# Mutational analysis of an antibody Fv designed against ribosomal protein bL33

The target was bL33, a small protein of the bacterial large ribosomal subunit. The binding site combined helical, strand and loop segments, with a patch of methionine and phenylalanine surrounded by mostly basic side chains. All structures and effects on binding described here were computed, and none was measured in the laboratory.

Target sequence: MARPSRKKRAFFALYCTECMEQFGKRVENYKIMLNPTNTNVKEFTARKFCPRLNKHTIHKAKQISRSQNK

Starting Fv: VH: QVQLPESGPRLVKPSETLSLTCSVSGESIDNDRYLWTWIRQHPGKGLEWIGNILYDGRTSYSPSLKTRLTISIDTSKNQFYLRLNSATAADTAVYYCARWGEDDSDDSDESSFVVVWGQGTTVTVSS VL: DIVMTQSPLSLPVTPGEPASISCRSSQSLLDSAGENYLDWYLQKPGQSPQLLIYLASNRASGVPDRFSGSGSGTYFTLKISRVEAEDVGVYYCMQSRQLPRTFGQGTKVEIK

In silico complex, binder last:
């Protein structure tokens, strides 16, 4: 019986939701690895420090394209 | 081509609720790239930001209007809404909806900020 | 609230000549990443506003290169190198550095 292909972790940007509300810009403060098989990326949130606002805010994840990983 | 026509009653009596709809066409509102925004322009005055809503329902409101203001979104209808309770003559204005955000697809290196405005609708608050 | 003050409020122009509009903010619009959250809009007669310049100096898509923005912190300038008849209308600066977003009072540009 062949094993299913296991998805590898991919890089995701964490963007500050308050910066989006304030500036209309997804300010990407962090880069993390998530396994999409184990994590519903669209519902992922984390409270992390936002340097632009100088406070902790809720961050959401978006997938990073290969060109943006430079 | 994205369009954002505003609709709703053009005459509102004092103390009643001002209600407007922004109907988005040309793209899905169910995305995280944009702020869905209400702005108004008073007669003989400049522009005033009212508030904005994200696709997931999170809102930011002008402090001067916050106690009377509700902005909501219905992604299944591709619409977002303005409700302003207890209307007064000071609420007479042209009301615009707008889309604010960067015009970068997830894979694009082009990054330009884009604002798309509705055509505006005049609301008069009068007896 | 950040107060935005434009000068002049009325600007009669002759086509082909340069024009300049200034905008002052009551607080700095510069963030720790070096960006200035200042936009310029034009509202042509009978139309909705349209974006000209974002983040102080970047032209929006489709905006002619005769429009340029400059400045930092609390003082910003919009320049039109050679005014055309289609450039008439009311110009607004707007800050998005902090909520609530606030606009200047507008500069009415009209042909002499």
């Amino acid at each position: 019986m062949a094993r299913p292909s296991r998805k590898k972790r991919a890089f995701f940007a964490l963007y500050c939701t308050e910066c989006m509300e304030q500036f209309g810009k997804r300010v990407e403060n962090y880069k993390i690895m998530l396994n999409p098989t184990n994590t519903n990326v669209k519902e992922f949130t984390a409270r992390k420090f936002c340097p632009r606002l100088n406070k902790h805010t809720i961050h959401k994840a978006k997938q990073i394209s290969r060109s943006q990983n430079k | 081509q994205v369009q954002l026509p505003e609709s709703g009653p053009r005459l509102v009596k004092p103390s009643e609720t001002l209600s407007l709809t922004c109907s988005v066409s040309g793209e899905s509102i169910d995305n995280d790239r944009y702020l869905w925004t209400w702005i108004r322009q008073h007669p003989g005055k400049g522009l005033e930001w009212i508030g904005n809503i994200l696709y997931d329902g999170r809102t930011s409101y002008s402090p001067s209007l916050k106690t009377r203001l509700t902005i909501s979104i219905d992604t299944s209808k591709n619409q977002f809404y303005l409700r302003l309770n207890s209307a007064t003559a000071a609420d007479t204005a042209v009301y615009y909806c707008a889309r604010w955000g960067e015009d970068d697809s997830d894979d694009s290196d082009e990054s330009s900020f884009v604002v798309v405005w509705g055509q505006g609708t005049t609301v008069t608050v009068s007896s | 609230d950040i107060v935005m003050t434009q000068s002049p409020l009325s600007l009669p122009v002759t086509p082909g000549e340069p024009a300049s509009i200034s905008c002052r903010s009551s607080q700095s619009l510069l963030d720790s990443a070096g960006e200035n959250y200042l936009d310029w809009y034009l509202q042509k007669p009978g139309q909705s506003p349209q974006l000209l310049i974002y983040l102080a100096s970047n032209r929006a898509s489709g905006v002619p290169d005769r429009f340029s923005g400059s400045g930092s912190g609390t003082y910003f300038t919009l320049k039109i190198s050679r005014v055309e008849a289609e450039d008439v209308g009311v110009y607004y600066c707007m800050q998005s550095r902090q909520l609530p977003r606030t606009f200047g009072q507008g500069t009415k540009v009209e042909i002499k």

Heavy- and light-chain residues carry the prefixes H: and L:, target residues have no prefix, and numbering is sequential along each chain. Each trial was compared with the baseline, the best design up to that point.

## Trial 1: L:Y37F

The L:Y37F mutant looked like a step backward in predicted binding. In CDR-L1, L:Y37 had packed against F23 and hydrogen-bonded to R52. Phenylalanine kept the packing but lacked the hydroxyl needed for the bond. A new backbone hydrogen bond between H:D32 and R26 did not compensate, and H:R33 moved near the similarly charged R26. The hydroxyl therefore appeared useful, and tyrosine was retained.

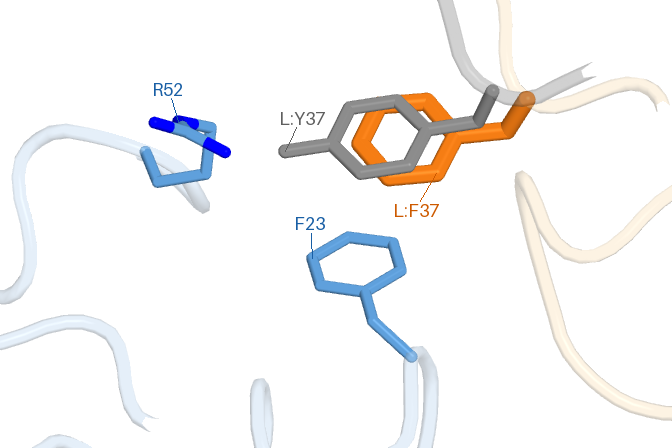
L:Y37F beside F23 and R52, with the old side chain in gray, the new one in orange and target residues in blue. Each close-up shows one of several predicted models, with close polar atoms joined by dashes; the description keeps to bonds found in a majority of the models.

## Trial 2: H:L35Y

Given H:L35Y, the variant was expected to fall far short of the baseline in binding. H:L35, in CDR-H1, had rested against M20, E21 and G24, whereas the tyrosine variant could not be placed reliably on the target. Leucine may have fitted this surface too closely to be exchanged for a rigid, more polar ring. The mutation was discarded.

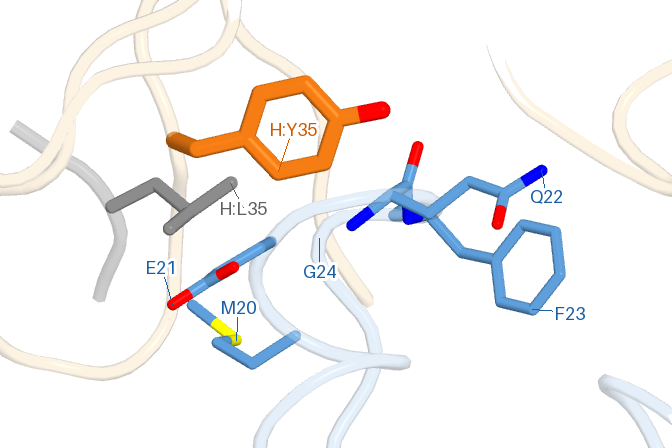
H:L35Y with target residues M20 through G24.

## Trial 3: H:E102Y

The H:E102Y substitution enhanced predicted affinity. The CDR-H3 glutamate had packed against K25 alone, while tyrosine covered both K25 and G24. Glycine leaves its backbone accessible to a flat ring, and this broader contact may have helped in this background. The gain came although L:R101 lost its hydrogen bond to the E21 backbone and H:R33 approached R26. This variant became the baseline.

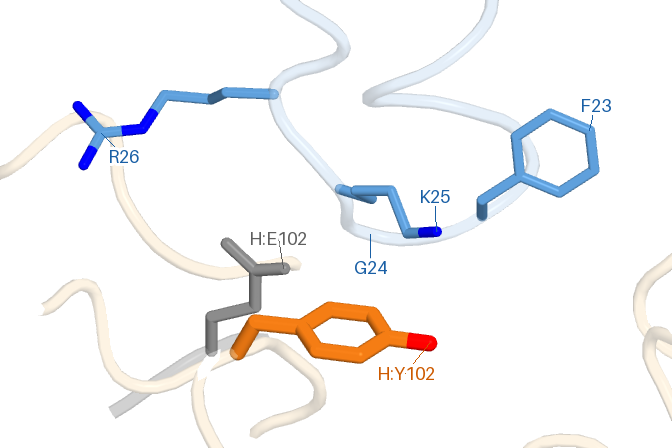
H:E102Y with F23, G24, K25 and R26.

## Trial 4: L:S96D

The L:S96D mutant appeared to be a setback for modelled binding. The CDR-L3 serine had only grazed Q22 and F23. Aspartate packed against F23, formed salt bridges with K25 and R52, and made a backbone hydrogen bond to R52. However, the binding pose shifted. H:L35 and H:Y102 gained contacts, but H:D32 lost its hydrogen bond to Y15 and its salt bridge with R26. The new charge pairs apparently did not repay that rearrangement, so serine stayed.

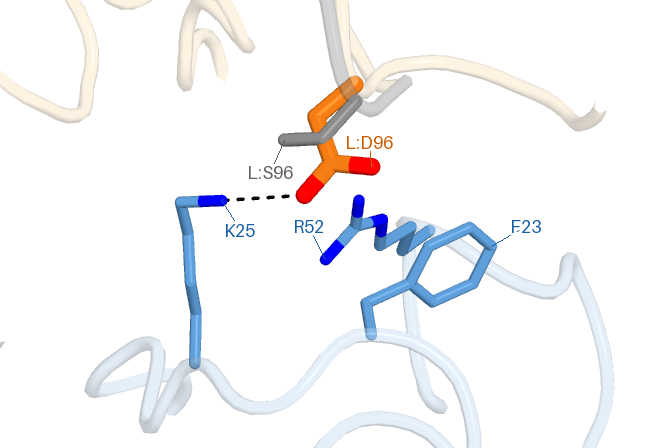
L:S96D with F23, K25 and R52, showing the old binder laid onto the new pose.

## Trial 5: L:S32W

With L:S32W, the variant was expected to bind less well than the baseline. The CDR-L1 serine had made marginal contact with P51 and R52, and tryptophan packed against both, as well as N54. Meanwhile, H:L35 lost contact with M20 and H:R58 with T17. Added bulk at the light-chain edge may have loosened the fit of the heavy chain. The baseline was unchanged.

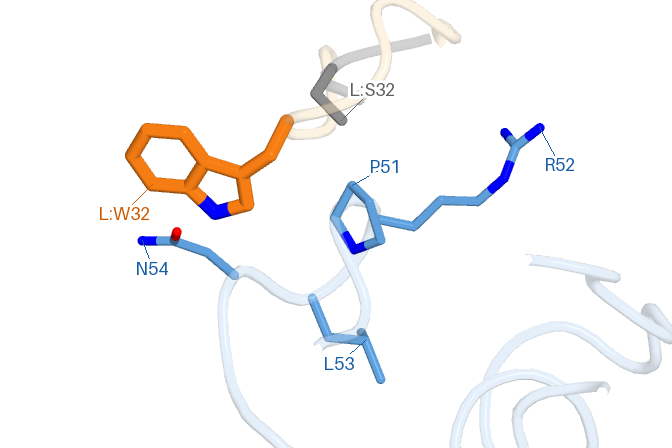
L:S32W with P51, R52, L53 and N54.

## Trial 6: H:Y34F/L35R/S108D

The H:Y34F/L35R/S108D substitutions sharply reduced predicted affinity, and no dependable complex emerged. Previously, H:Y34 had skimmed M20 and H:S108 had skimmed Q68, while H:L35 packed against M20, E21 and G24. Replacing that leucine with a long, charged side chain was a plausible cause, although the trial did not separate the three mutations. None was kept.

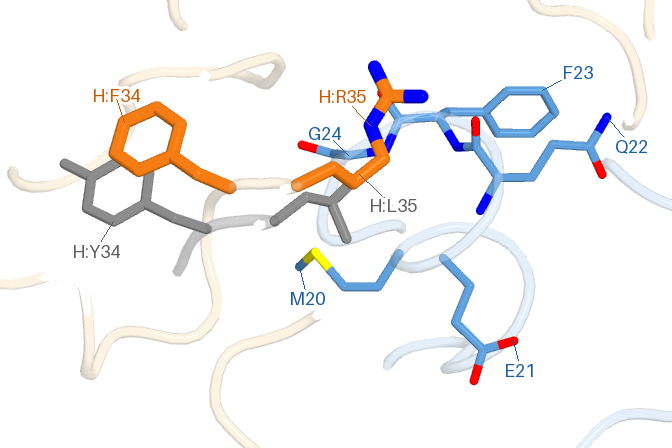
H:L35R and H:Y34F with target residues M20 through G24.

## Trial 7: H:D32S/S60G/D107T

The H:D32S/S60G/D107T mutant looked like a large step backward in computed binding, with its position on the target left uncertain. H:D32 had hydrogen-bonded to Y15 and made a salt bridge and packing contact with R26. H:S60 had by then only brushed E21, and H:D107 had packed against Q68. Serine could not reproduce the charge pairing of H:D32, which may have mattered, but the other mutations could also have contributed. All were rejected.

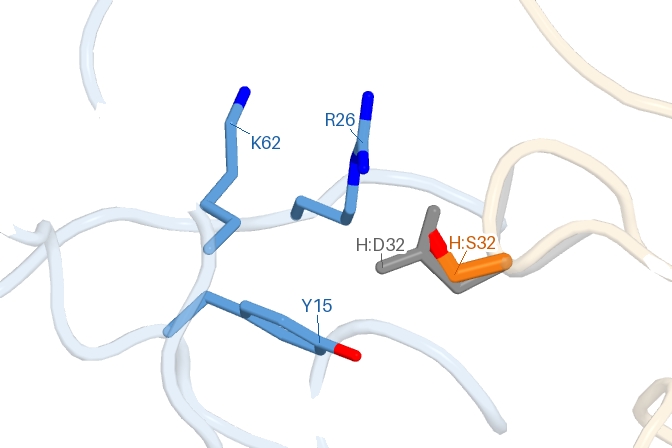
H:D32S with Y15, R26 and K62, showing the variant laid onto the earlier design's pose.

## Trial 8: L:D31F/Y37W/R97W

Given L:D31F/Y37W/R97W, the variant was predicted to fall short of the baseline. L:F31 packed against P51 and R52 but gave up the aspartate's salt bridge with R52. L:W37 spread over F23, K25, V27 and R52 without the tyrosine's hydrogen bond. Position L:97 exchanged a backbone hydrogen bond to Q22 for one to R52, where it also packed. The pose shifted, and both H:L35 and H:L54 left M20. Together, the aromatic groups seemed a poor substitute for the original polar contacts, and they were not carried forward.

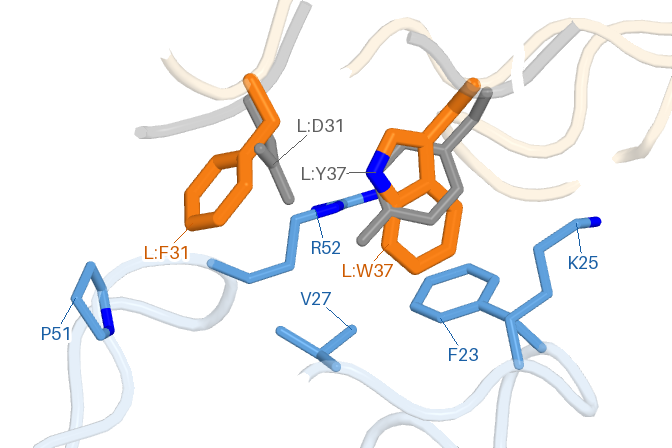
L:Y37W and L:D31F with F23, K25, V27, P51 and R52, showing the old binder laid onto the new pose.

## Trial 9: H:L35H

The H:L35H substitution lowered predicted affinity. Histidine preserved packing against E21 and G24 but replaced the leucine's packing on M20 with a hydrogen bond to that residue's backbone. Contacts from H:L54 to M20, H:R58 to T17 and L:L99 to Q22 also disappeared. Taken with the tyrosine and arginine variants, this suggested a preference for a nonpolar aliphatic side chain. Leucine remained.

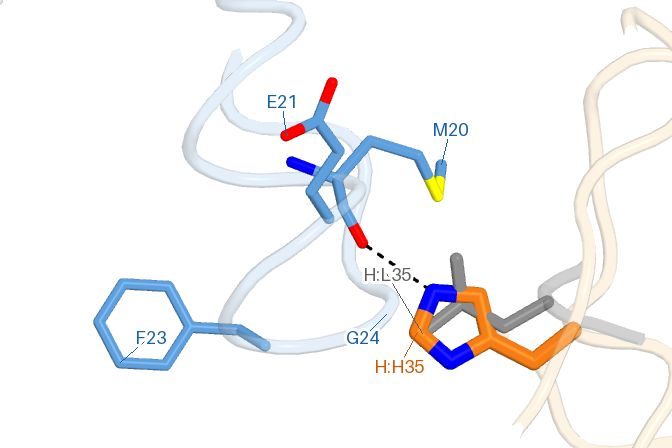
H:L35H with M20, E21, F23 and G24.

## Trial 10: H:S108Q

The H:S108Q mutant looked like a wash in predicted binding. The CDR-H3 serine had scarcely reached Q68, and glutamine made no persistent target contact, consistent with a peripheral position. Other contacts, including a salt bridge between H:D30 and K42, appeared without a net benefit. The baseline stood.

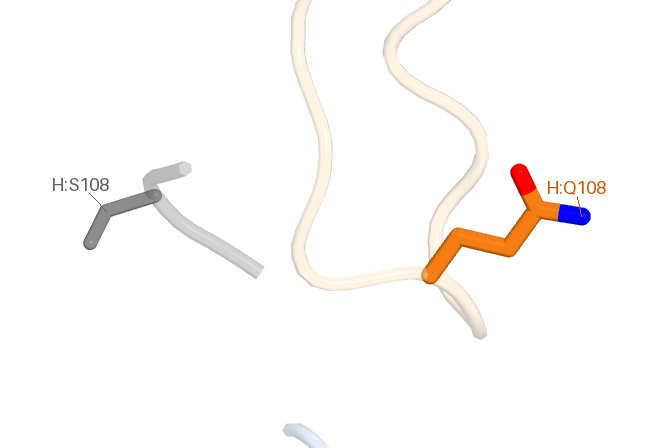
H:S108Q, with the old binder laid onto the new pose and no target residue close enough to be drawn.

## Trial 11: H:D104Y/L:A33Y/L:R97V

With H:D104Y/L:A33Y/L:R97V, the variant was expected to roughly equal the baseline in binding. H:D104 had formed salt bridges with R26 and K62, whereas tyrosine there held no steady contact. L:Y33 extended the alanine's packing on R52 to P51. L:V97 kept the hydrogen bond to Q22, as befits a bond made through the backbone. H:D32 gained a salt bridge with K62 but lost its bond to Y15. Gains and losses may have cancelled, and the mutations were not adopted.

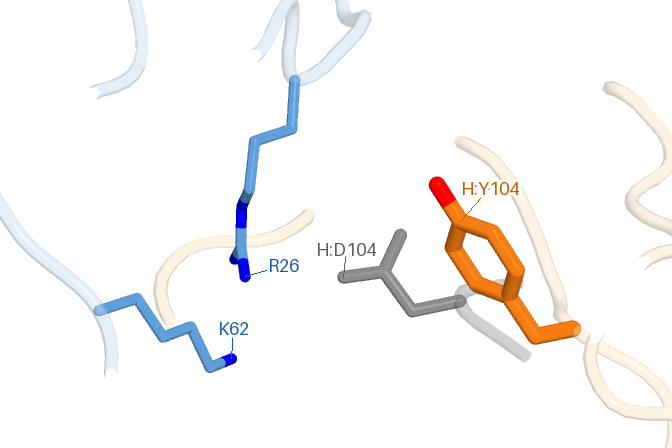
H:D104Y with R26 and K62.

## Trial 12: L:A33K

The L:A33K substitution was essentially neutral with respect to predicted affinity. Alanine and lysine both packed against R52 from CDR-L1. The flexible lysine could probably keep its charge away from the arginine, so the position appeared permissive. Alanine was retained.

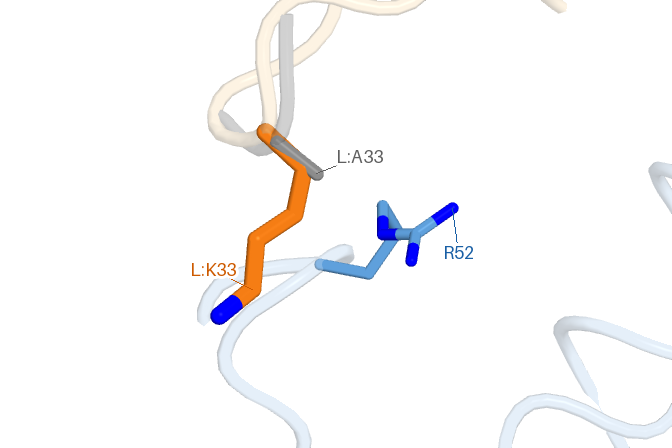
L:A33K beside R52.

## Trial 13: L:R101Y

The L:R101Y mutant appeared far weaker in modelled binding and yielded no trustworthy bound arrangement. In CDR-L3, L:R101 had hydrogen-bonded to the backbone of Q22, in a helical stretch of the target. Arginine is well suited to donating hydrogen bonds to exposed carbonyls, and a rigid tyrosine probably could not reproduce that geometry. Arginine was kept.

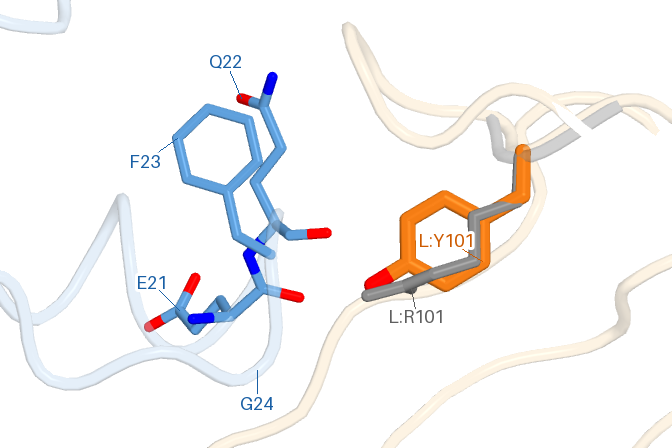
L:R101Y with E21 through G24, showing the variant laid onto the earlier design's pose.

## Trial 14: H:S60N

Given H:S60N, the variant was expected to surpass the baseline in binding. The CDR-H2 serine had hydrogen-bonded to E21 in the starting design but made little contact in the baseline. Asparagine both packed against E21 and hydrogen-bonded to it, probably because its amide reached farther. L:R101 also regained its bond to the E21 backbone, although H:L54, H:R58 and L:L99 lost some packing. The variant became the baseline, carrying H:S60N/E102Y.

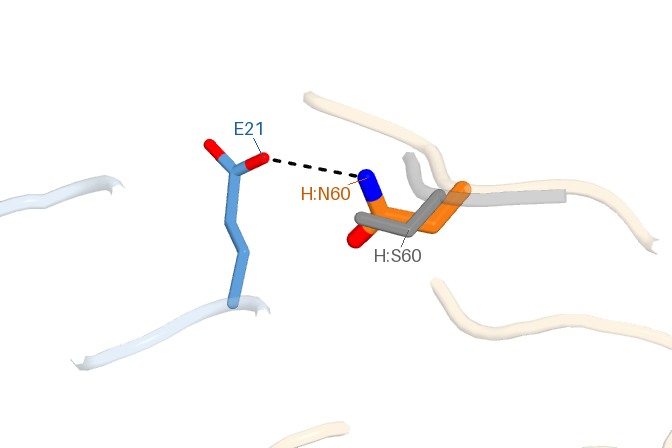
H:S60N beside E21.

## Trial 15: H:R33L/L54Y/F113R

The H:R33L/L54Y/F113R substitutions enhanced predicted affinity. H:L33 kept the packing against R26 while removing a positive charge beside it. In CDR-H2, H:L54 had contacted E21, whereas H:Y54 packed against Y15 and M20 and hydrogen-bonded to Y15, which lost its bond to H:D32. Neither residue at H:113 contacted the target steadily. Reduced repulsion and the new aromatic contacts were both plausible contributors, but neither was isolated. All three mutations entered the baseline.

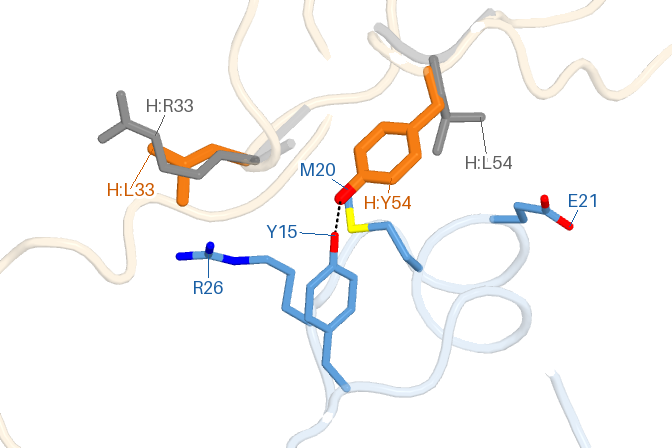
H:L54Y and H:R33L with Y15, M20, E21 and R26.

## Trial 16: H:L33R/Y102E/D104S

The H:L33R/Y102E/D104S mutant looked about level with the baseline in predicted binding. H:R33 packed against R26, as leucine had. H:E102 gave up contact with G24 but formed a salt bridge with K25, while H:S104 lost the salt bridge with R26 and hardly reached it. Opposing effects may have balanced, but the result suggested that H:L33 and H:D104 were not indispensable. The baseline was retained.

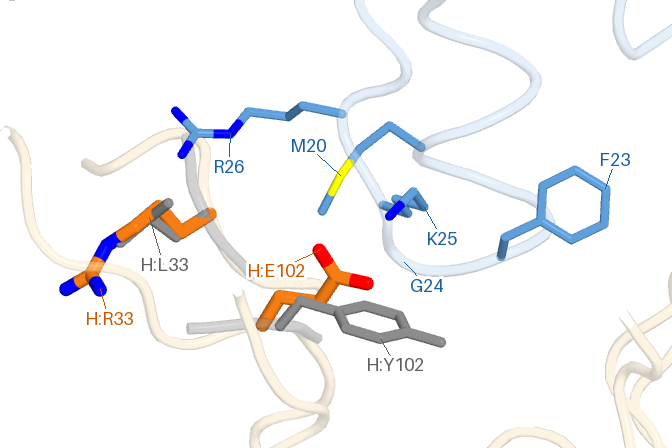
H:Y102E and H:L33R with M20, F23, G24, K25 and R26.

## Trial 17: H:Y102E

With H:Y102E alone, the variant was predicted to bind about as well as the baseline. Glutamate packed against K25 but not G24, while H:R113 gained a hydrogen bond to the G24 backbone. That bond, absent in trial 3, may have offset the lost ring, making the benefit of tyrosine dependent on its surroundings. H:Y102 was kept.

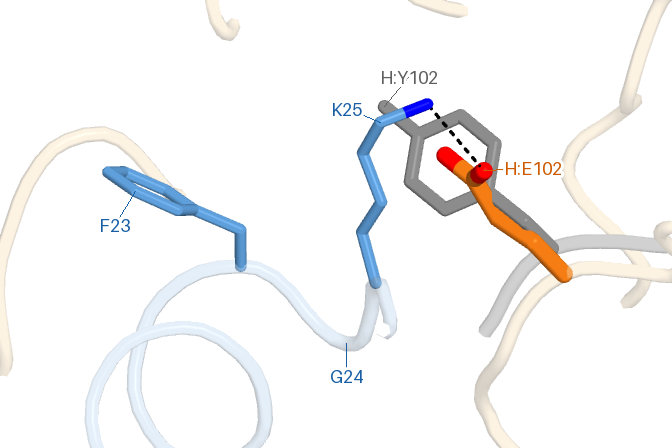
H:Y102E with F23, G24 and K25.

## Final design

The best design came from trial 15 and carried H:R33L/L54Y/S60N/E102Y/F113R, with an unchanged light chain. It was predicted to bind far better than the starting design, with moderate confidence in the modelled interface.

Final Fv: VH: QVQLPESGPRLVKPSETLSLTCSVSGESIDNDLYLWTWIRQHPGKGLEWIGNIYYDGRTNYSPSLKTRLTISIDTSKNQFYLRLNSATAADTAVYYCARWGYDDSDDSDESSRVVVWGQGTTVTVSS VL: DIVMTQSPLSLPVTPGEPASISCRSSQSLLDSAGENYLDWYLQKPGQSPQLLIYLASNRASGVPDRFSGSGSGTYFTLKISRVEAEDVGVYYCMQSRQLPRTFGQGTKVEIK

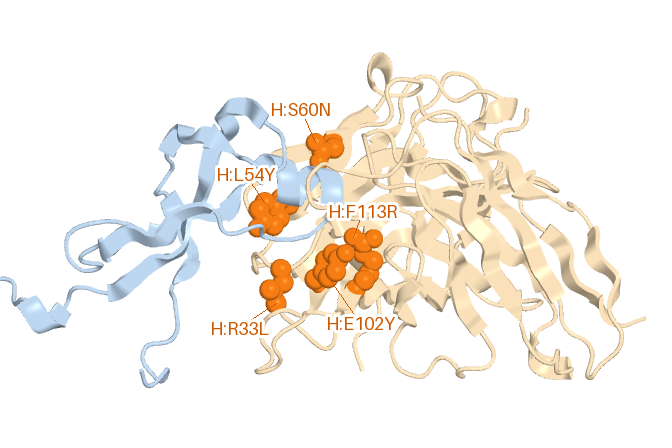
The final complex, with the target in pale blue, the binder in pale orange and side chains that differ from the start as orange spheres.

## What the predictions favored

The predictions favored close packing and well-placed hydrogen bonds along the M20 to G24 stretch. The clearest preferences were an aliphatic leucine at H:35 against M20 and E21, an arginine at L:101 bonding to the E21 and Q22 backbone, an amide at H:60 for E21, and a tyrosine at L:37 bridging F23 and R52. H:Y54 against Y15 and M20 was supported only in combination. Tyrosine at H:102 helped initially, but glutamate later served about as well.

Acidic residues met the basic rim, pairing H:D30 with K42, H:D32 and H:D104 with R26, H:D56 with K60, and L:D31 with R52. None was tested alone, and H:D104 appeared replaceable. Positions L:33 and H:108 tolerated the changes tried.

The predictions disfavored ring-bearing or charged replacements at H:35, loss of the L:37 hydroxyl or the L:101 arginine, and added light-chain bulk or charge that disturbed the heavy chain's contacts with M20 or R26.